A glycine lay exposed in the middle of a helix on the target, a DUF3310 domain-containing protein. With no side chain to cover it, the backbone there formed a shallow hollow, with another glycine one turn away and hydrophobic and charged residues around it. A 66-residue minibinder was modelled against this surface. All structures and binding effects described here were computed, and none has been tested by experiment.

Target sequence: MYKYNEKELLKELEEYIDDTYEGHYSNSRYLGQHTQATESIMAAGHGEGFCIGNIVKYALRYGKKEGRNRKDLLKILHYGIMLVYNHDTWSEQNDED

Starting binder sequence: SEEEEAELEKYIEAFRRVYVEGGLVTEKQFDEAVKLARKNSTGDKDDFLDVLILYLAFAVGEYRKQ

The two are predicted to dock like this:
């Protein structure tokens, strides 16, 4: 049995991610959101630095009193998923052995 | 403002610890990314950070090709 409501939080994360795909391909000029540019960054092999940078950005923002924004936590989780995907892509190239 | 600049420097130092001390980019690449982000972003903190992240992402990708 999970102790930290993981099933419900994972469902919420999935819904959050679905929402970002449904409506807005270019809703961030500077790639803070799901955009066509994010896809290009990941495909070009720059996903490691991009995801790490966003994780750091939102972690630092959360520590502020007025900025303890629940949405920033969901962003961190989403970038974490993308970073795992990026890791697995490189592992398949390097560690298929 | 002074407050925004001081806060911005905290972000830059956190990024330096992750990217340079973490071995993802060289110090020269990091300094260049900061310089380019200051040049090519507006005065808004969030815009600067987003642009900096893009330059750092590119730098990490180039470093790995080496």
């Amino acid at each position: 049995m999970y102790k930290y409501n993981e099933k419900e939080l994972l469902k919420e994360l999935e819904e959050y991610i679905d929402d970002t795909y449904e409506g807005h391909y270019s809703n961030s000029r500077y790639l803070g959101q799901h955009t066509q540019a994010t896809e290009s960054i990941m495909a070009a092999g720059h996903g490691e630095g991009f995801c790490i940078g966003n994780i750091v950005k939102y972690a630092l923002r959360y520590g502020k009193k007025e900025g303890r924004n629940r949405k920033d936590l969901l962003k961190i989780l989403h970038y974490g998923i993308m970073l795992v995907y990026n890791h697995d892509t490189w592992s398949e190239q390097n560690d298929e052995d | 403002s002074e407050e925004e600049e001081a806060e911005l420097e905290k972000y830059i130092e956190a990024f330096r610890r992750v990217y340079v001390e973490g071995g993802l980019v060289t110090e020269k690449q990091f300094d260049e990314a900061v310089k380019l982000a200051r040049k090519n972003s507006t005065g808004d903190k969030d815009d600067f950070l987003d642009v900096l992240i893009l330059y750092l992402a590119f730098a990490v990708g180039e470093y790995r090709k080496q």

The central glycine was the target's Gly53, and its neighbor was Gly49. From the binder's first helix, Tyr19 hydrogen-bonded to the backbone of both, while Tyr11, Ala14, Phe15 and Val18 lay along the target's Val56, Lys57 and Leu60. The binder's third helix covered Gly49, Phe50 and Gly53 with Ile53, Ala57 and Val60, and salt bridges lined the edges. Each step applied a pair of mutations to the best design so far.

Step 1 changed valine 18 to alanine and isoleucine 53 to lysine. Predicted binding was greatly reduced. Val18 had touched the target's Val56, and Ile53 had nestled among Phe50, Gly53, Asn54 and Lys57. The mutant could not be placed reliably, perhaps because it brought a positive charge into a tightly packed spot beside the target's Lys57.

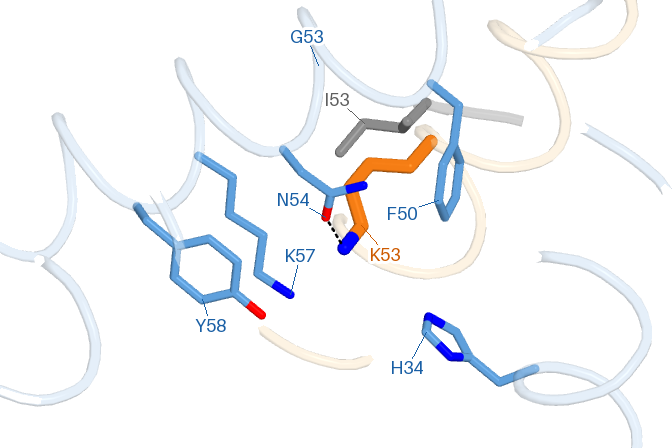
Binder isoleucine 53 to lysine near target Phe50, Gly53, Asn54 and Lys57, with the old side chain gray, the new one orange and target residues blue. Throughout, dashed lines are the polar contacts of just the one model drawn; a bond that most other predictions lack is treated as absent in the text.

Step 2, leucine 24 to glycine with valine 60 to phenylalanine, underperformed in silico. Phe60 kept the valine's contacts with the target's Glu48 and Gly49. However, the loop residue Leu24 had rested on the target's Ile52, and glycine did not; binder Tyr19 lost that contact too. Uncovering Ile52 may have outweighed the packing gained elsewhere.

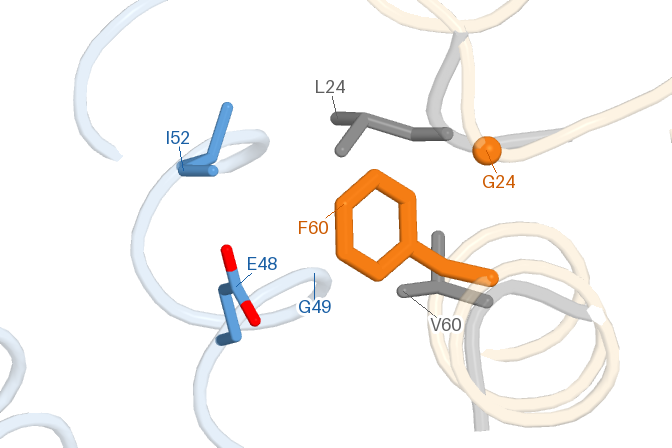
Binder leucine 24 to glycine and valine 60 to phenylalanine, with target Glu48, Gly49 and Ile52.

In step 3, glutamate 7 to tyrosine and aspartate 50 to tyrosine were strongly disfavored by the calculation. The two acids had formed salt bridges with the target's Lys64 and Lys57, respectively, which neutral tyrosines could not replace. No dependable binding arrangement emerged, and the cost of each mutation remained unknown.

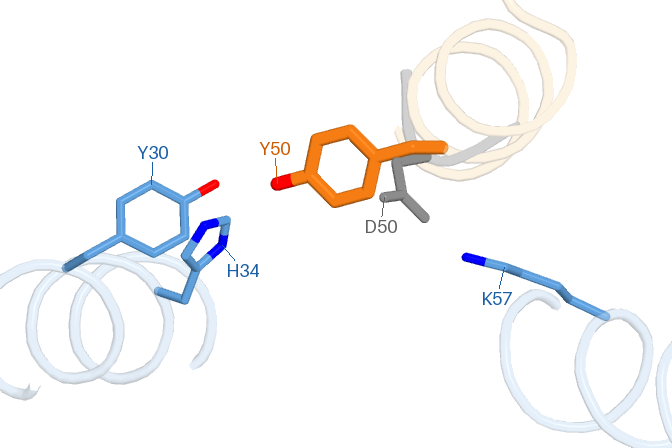
Binder aspartate 50 to tyrosine, with target Tyr30, His34 and Lys57.

Step 4 took tyrosine 19 to valine and alanine 57 to methionine, and the modelled interface deteriorated sharply. Tyr19 had covered the target's Ile52 and Gly53, while Ala57 had fitted against Gly49 and Phe50. The new complex was too uncertain to read. Valine was plausibly too short for its space, and methionine too long for its own.

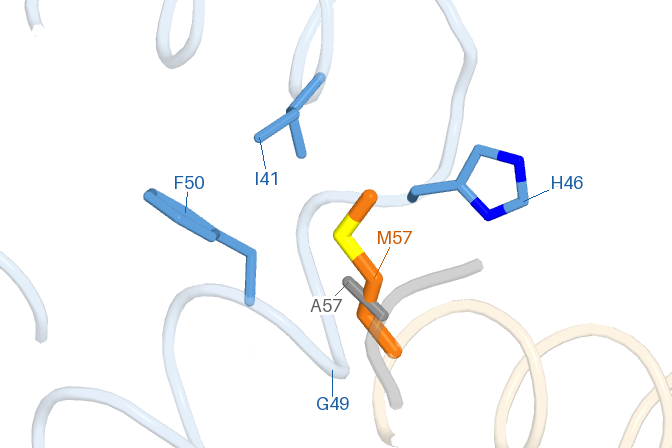
Binder alanine 57 to methionine, with target Ile41, His46, Gly49 and Phe50.

Step 5 introduced aspartate 46 to glutamate and aspartate 47 to phenylalanine, leaving predicted binding essentially unchanged. The longer Glu46 kept the salt bridge to the target's Arg61 and also reached Lys57, while binder position 47 made no lasting contact in either form. An extra bridge can be worth little when water competes for the charges.

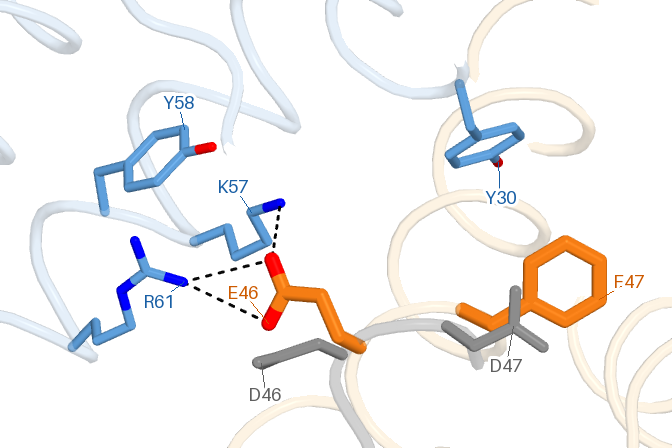
Binder aspartate 46 to glutamate and aspartate 47 to phenylalanine, with target Tyr30, Lys57, Tyr58 and Arg61.

In step 6, tyrosine 19 to lysine with aspartate 46 to leucine was computed to be highly unfavorable. The pair removed both the ring over the target's Gly53 and the acid facing Arg61, and the binder found no convincing position. A charged lysine seemed a poor cover for an uncharged hollow.

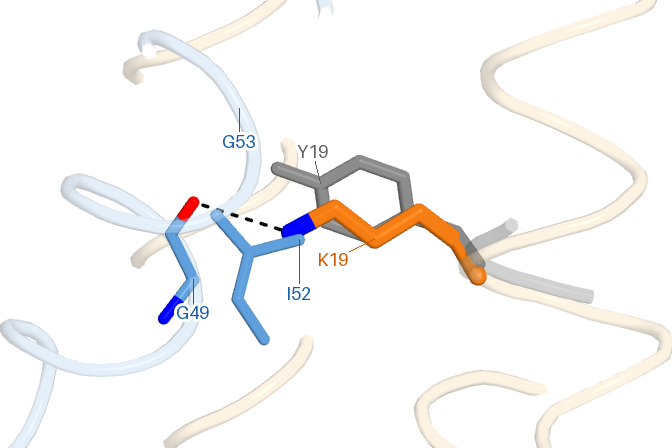
Binder tyrosine 19 to lysine, with target Gly49, Ile52 and Gly53.

Step 7 changed tyrosine 19 to phenylalanine and phenylalanine 58 to isoleucine. The modelled interface improved, and this became the best design so far. Phe19 gave up the backbone hydrogen bonds but lay against the target's Gly49, Ile52 and Gly53, while Ile58 kept the contact with His46. Binder Phe15 also gained Gly53, and Ala57 gained His46. The hydroxyl was evidently dispensable, perhaps because a plain ring sat more snugly, although neither mutation was tested alone.

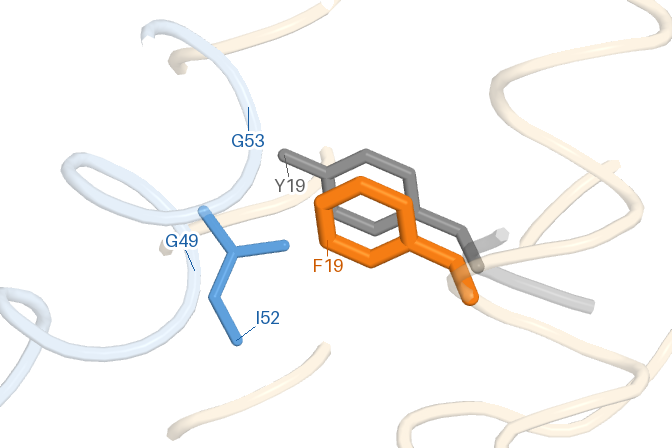
Binder tyrosine 19 to phenylalanine, with target Gly49, Ile52 and Gly53.

Step 8 tried isoleucine 58 to valine and arginine 64 to histidine, which the calculation treated as neutral. Val58 still touched the target's His46, and His64 replaced the salt bridge to Glu48 with a hydrogen bond. A polar partner appeared sufficient there. The binder kept Ile58 and Arg64.

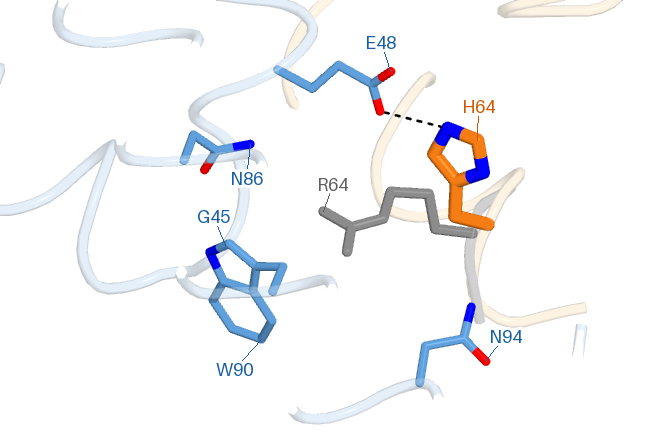
Binder arginine 64 to histidine, with target Gly45, Glu48, Trp90 and Asn94.

Step 9 combined phenylalanine 19 to tyrosine with isoleucine 53 to lysine and underperformed badly in silico. Both original residues had covered the target's Gly53, and the mutant had no trustworthy placement. Since Tyr19 had been accommodated in the starting design, the lysine was the likelier cause.

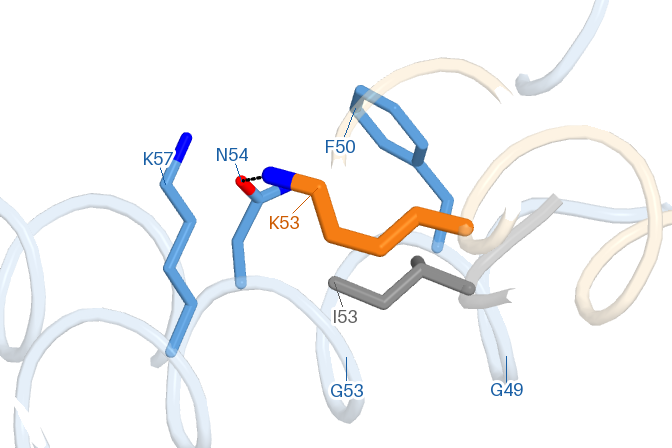
Binder isoleucine 53 to lysine, with target Gly49, Phe50, Gly53, Asn54 and Lys57.

With phenylalanine 15 to isoleucine and leucine 54 to phenylalanine in step 10, predicted binding was reduced. Phe15 had spanned the target's Gly53, Val56 and Lys57, whereas Ile15 only grazed Val56. Leu54, by then resting on the target's Ile41, gave way to a ring that scarcely met it. Both replacements were hydrophobic, which suggested a problem of shape.

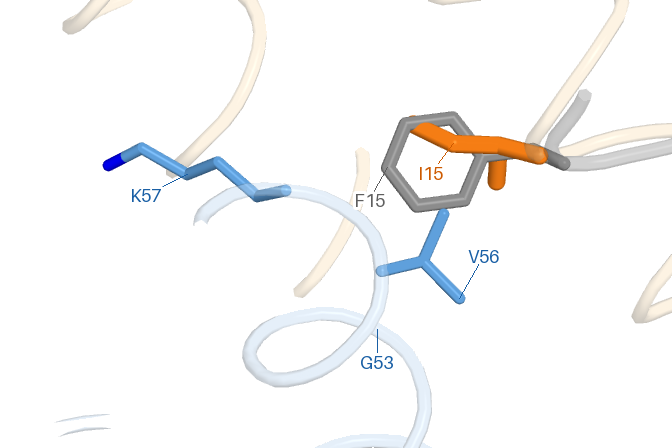
Binder phenylalanine 15 to isoleucine, with target Gly53, Val56 and Lys57.

Step 11, phenylalanine 19 to serine with arginine 64 to leucine, was heavily disfavored by the calculation. No reliable complex was obtained. Serine was probably too small to cover the target's glycines and Ile52, and leucine offered Glu48 no polar partner.

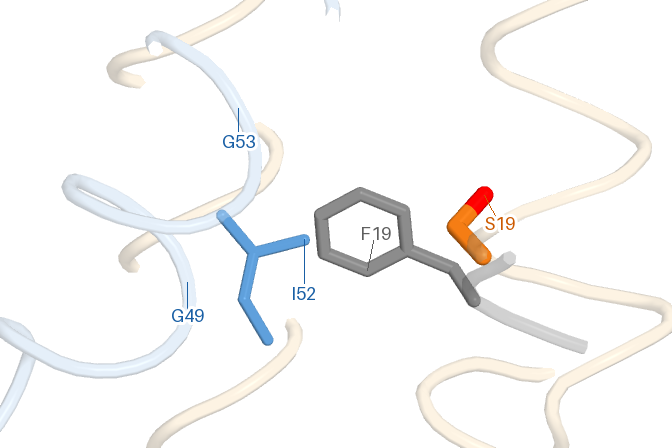
Binder phenylalanine 19 to serine, with target Gly49, Ile52 and Gly53.

In step 12, phenylalanine 15 to leucine and lysine 45 to arginine made little difference to predicted binding, and neither was kept. Leu15 held on to the target's Gly53 and Val56, while binder Tyr11 picked up Lys57. Binder position 45 stayed clear of the target. Leucine, which branches farther from the backbone than isoleucine, apparently had the reach that position 15 needed.

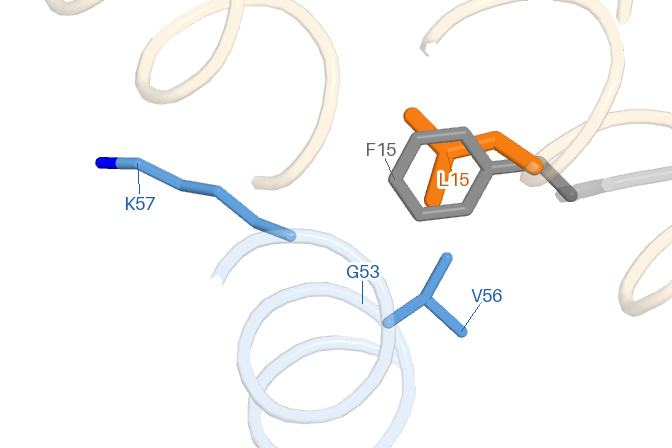
Binder phenylalanine 15 to leucine, with target Gly53, Val56 and Lys57.

Step 13 changed glutamate 9 to glutamine and glycine 61 to serine. This variant outperformed the best design so far in silico and replaced it. Gly61 had only brushed the target's Gly45 and His46, but Ser61 hydrogen-bonded to His46 and to the backbone of Gly45. Binder Asp46 also gained a salt bridge to Lys65. Position 9 had no steady contact before or after, so the serine was the more plausible contributor, though it was not isolated.

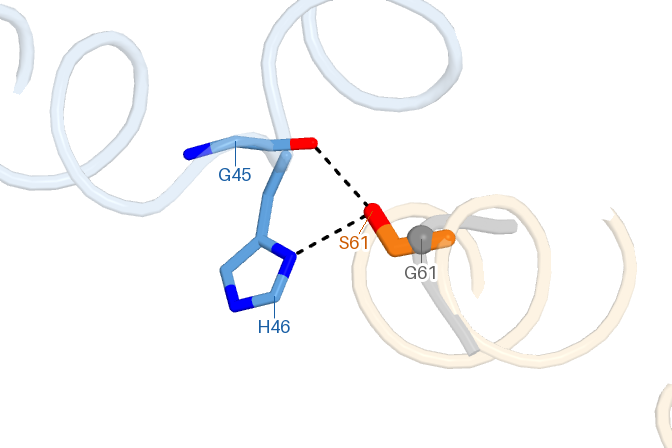
Binder glycine 61 to serine, with target Gly45 and His46.

Step 14 brought glutamate 2 to proline and leucine 54 to isoleucine, with no appreciable effect on predicted binding. Binder position 2 lay away from the interface, and Ile54 met the target's Ile41 as leucine had, consistent with a preference for this size of side chain. Neither mutation was carried forward.

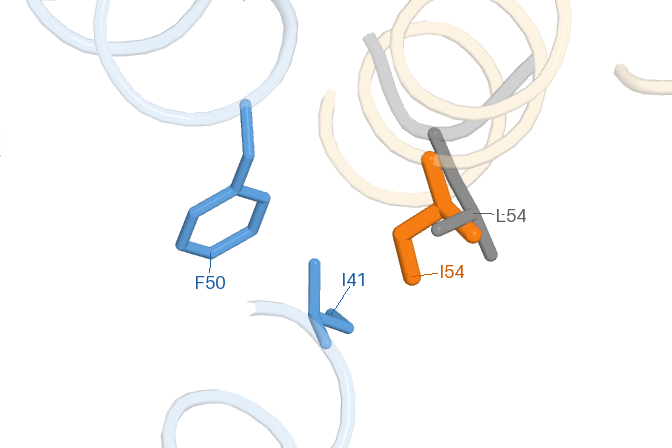
Binder leucine 54 to isoleucine, with target Ile41 and Phe50.

In step 15, phenylalanine 15 to leucine with isoleucine 58 to tyrosine performed about level with the best design so far, which was retained. Leu15 again touched the target's Gly53 and Val56, and Tyr58 lay against His46, so position 58 seemed indifferent to size. Binder Asp46 lost its bridge to Lys65, while Glu7 and Tyr11 gained contacts with Lys64 and Lys57, respectively.

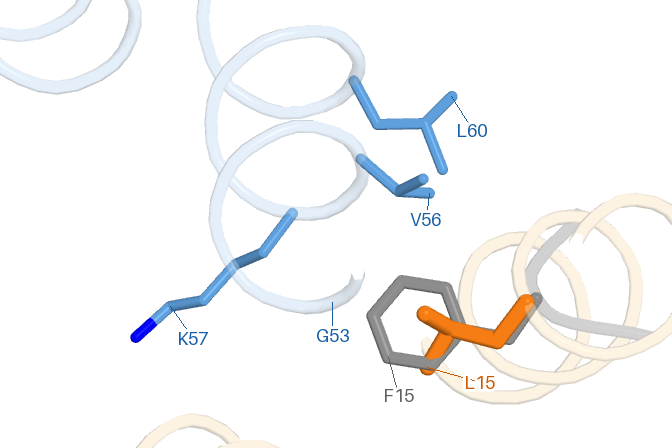
Binder phenylalanine 15 to leucine, with target Gly53, Val56, Lys57 and Leu60.

Step 16 made isoleucine 53 to leucine and arginine 64 to glycine, and the modelled interface deteriorated severely. Leu53 still touched the target's Gly53, Asn54 and Lys57 but missed Phe50. Gly64 abandoned Glu48, and the bridge from binder Asp46 to Lys65 also disappeared. Glycine's tendency to loosen a helix may have added to these losses.

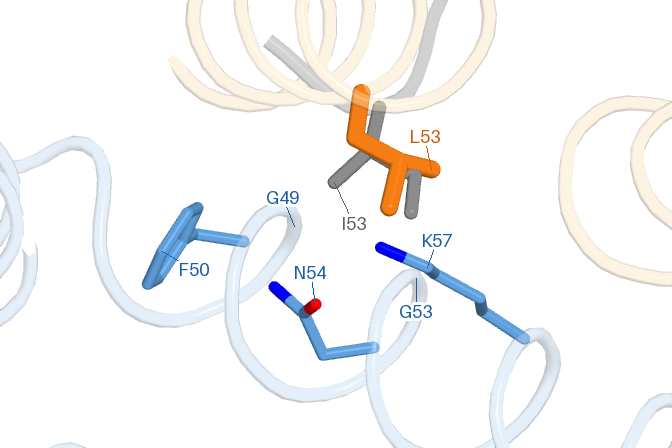
Binder isoleucine 53 to leucine, with target Gly49, Phe50, Gly53, Asn54 and Lys57.

In step 17, aspartate 46 to serine and isoleucine 53 to lysine were computed to be very unfavorable. Serine removed the charge facing the target's Lys65, lysine replaced the hydrophobic cover over Phe50 and Gly53, and the binder's position became uncertain. The same result with different partner mutations pointed increasingly to binder Lys53.

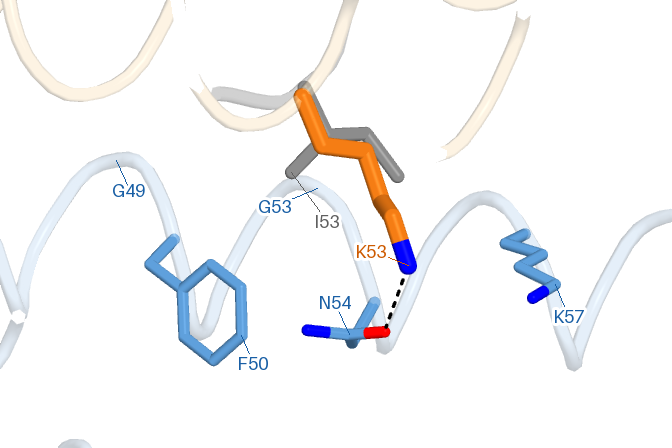
Binder isoleucine 53 to lysine, with target Gly49, Phe50, Gly53, Asn54 and Lys57.

Step 18 changed leucine 8 to methionine and lysine 39 to alanine. Predicted binding hardly moved, and both were dropped. Neither position, in the binder's first and second helices, engaged the target steadily before or after.

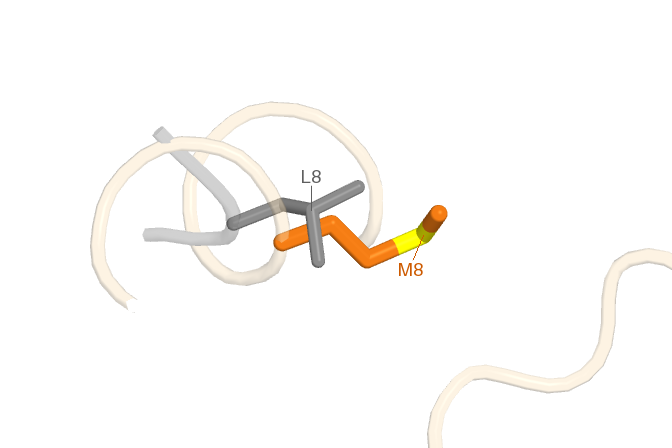
Binder leucine 8 to methionine, with no target residue near enough to show.

Step 19, aspartate 46 to glutamate with isoleucine 58 to histidine, was neither favored nor disfavored by the calculation and was not adopted. Glu46 bridged to the target's Lys57 and Arg61 instead of Lys65, and His58 kept the contact with His46. Binder Ser61 lost its hydrogen bonds, while Tyr11 and Leu49 gained contact with Lys57. These changes may have offset one another.

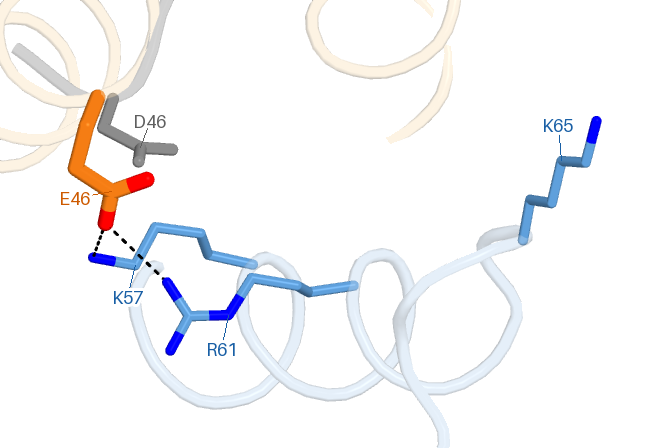
Binder aspartate 46 to glutamate, with target Lys57, Arg61 and Lys65.

The best design overall came from step 13 and carried Gln9, Phe19, Ile58 and Ser61. Its interface was modelled with confidence, and its predicted binding was greatly improved over the start.

Final binder sequence: SEEEEAELQKYIEAFRRVFVEGGLVTEKQFDEAVKLARKNSTGDKDDFLDVLILYLAIAVSEYRKQ

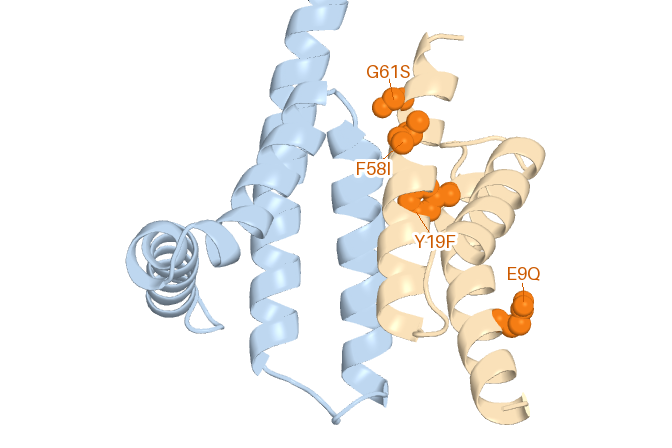
The final complex, with the target pale blue, the binder pale orange and side chains that differ from the start as orange spheres.

Taken together, the predictions favored a close hydrophobic cover over the target's Gly49 and Gly53. On the binder, that meant an aromatic ring at 19, best seen with phenylalanine, along with isoleucine at 53 and a small alanine at 57. Around this center, they favored phenylalanine or leucine at 15, leucine at 24 against the target's Ile52, and leucine or isoleucine at 54 against Ile41. Position 58 accepted varied side chains.

At the rim, the favored designs had acids at binder positions 46 and 50 facing the target's basic residues, serine at 61 beside Gly45 and His46, and arginine or histidine at 64 for Glu48. The clearest things to avoid were lysine at 53, a small or charged residue at 19, and the removal of polar partners from the rim. Because mutations came in pairs, each of these preferences remained an inference.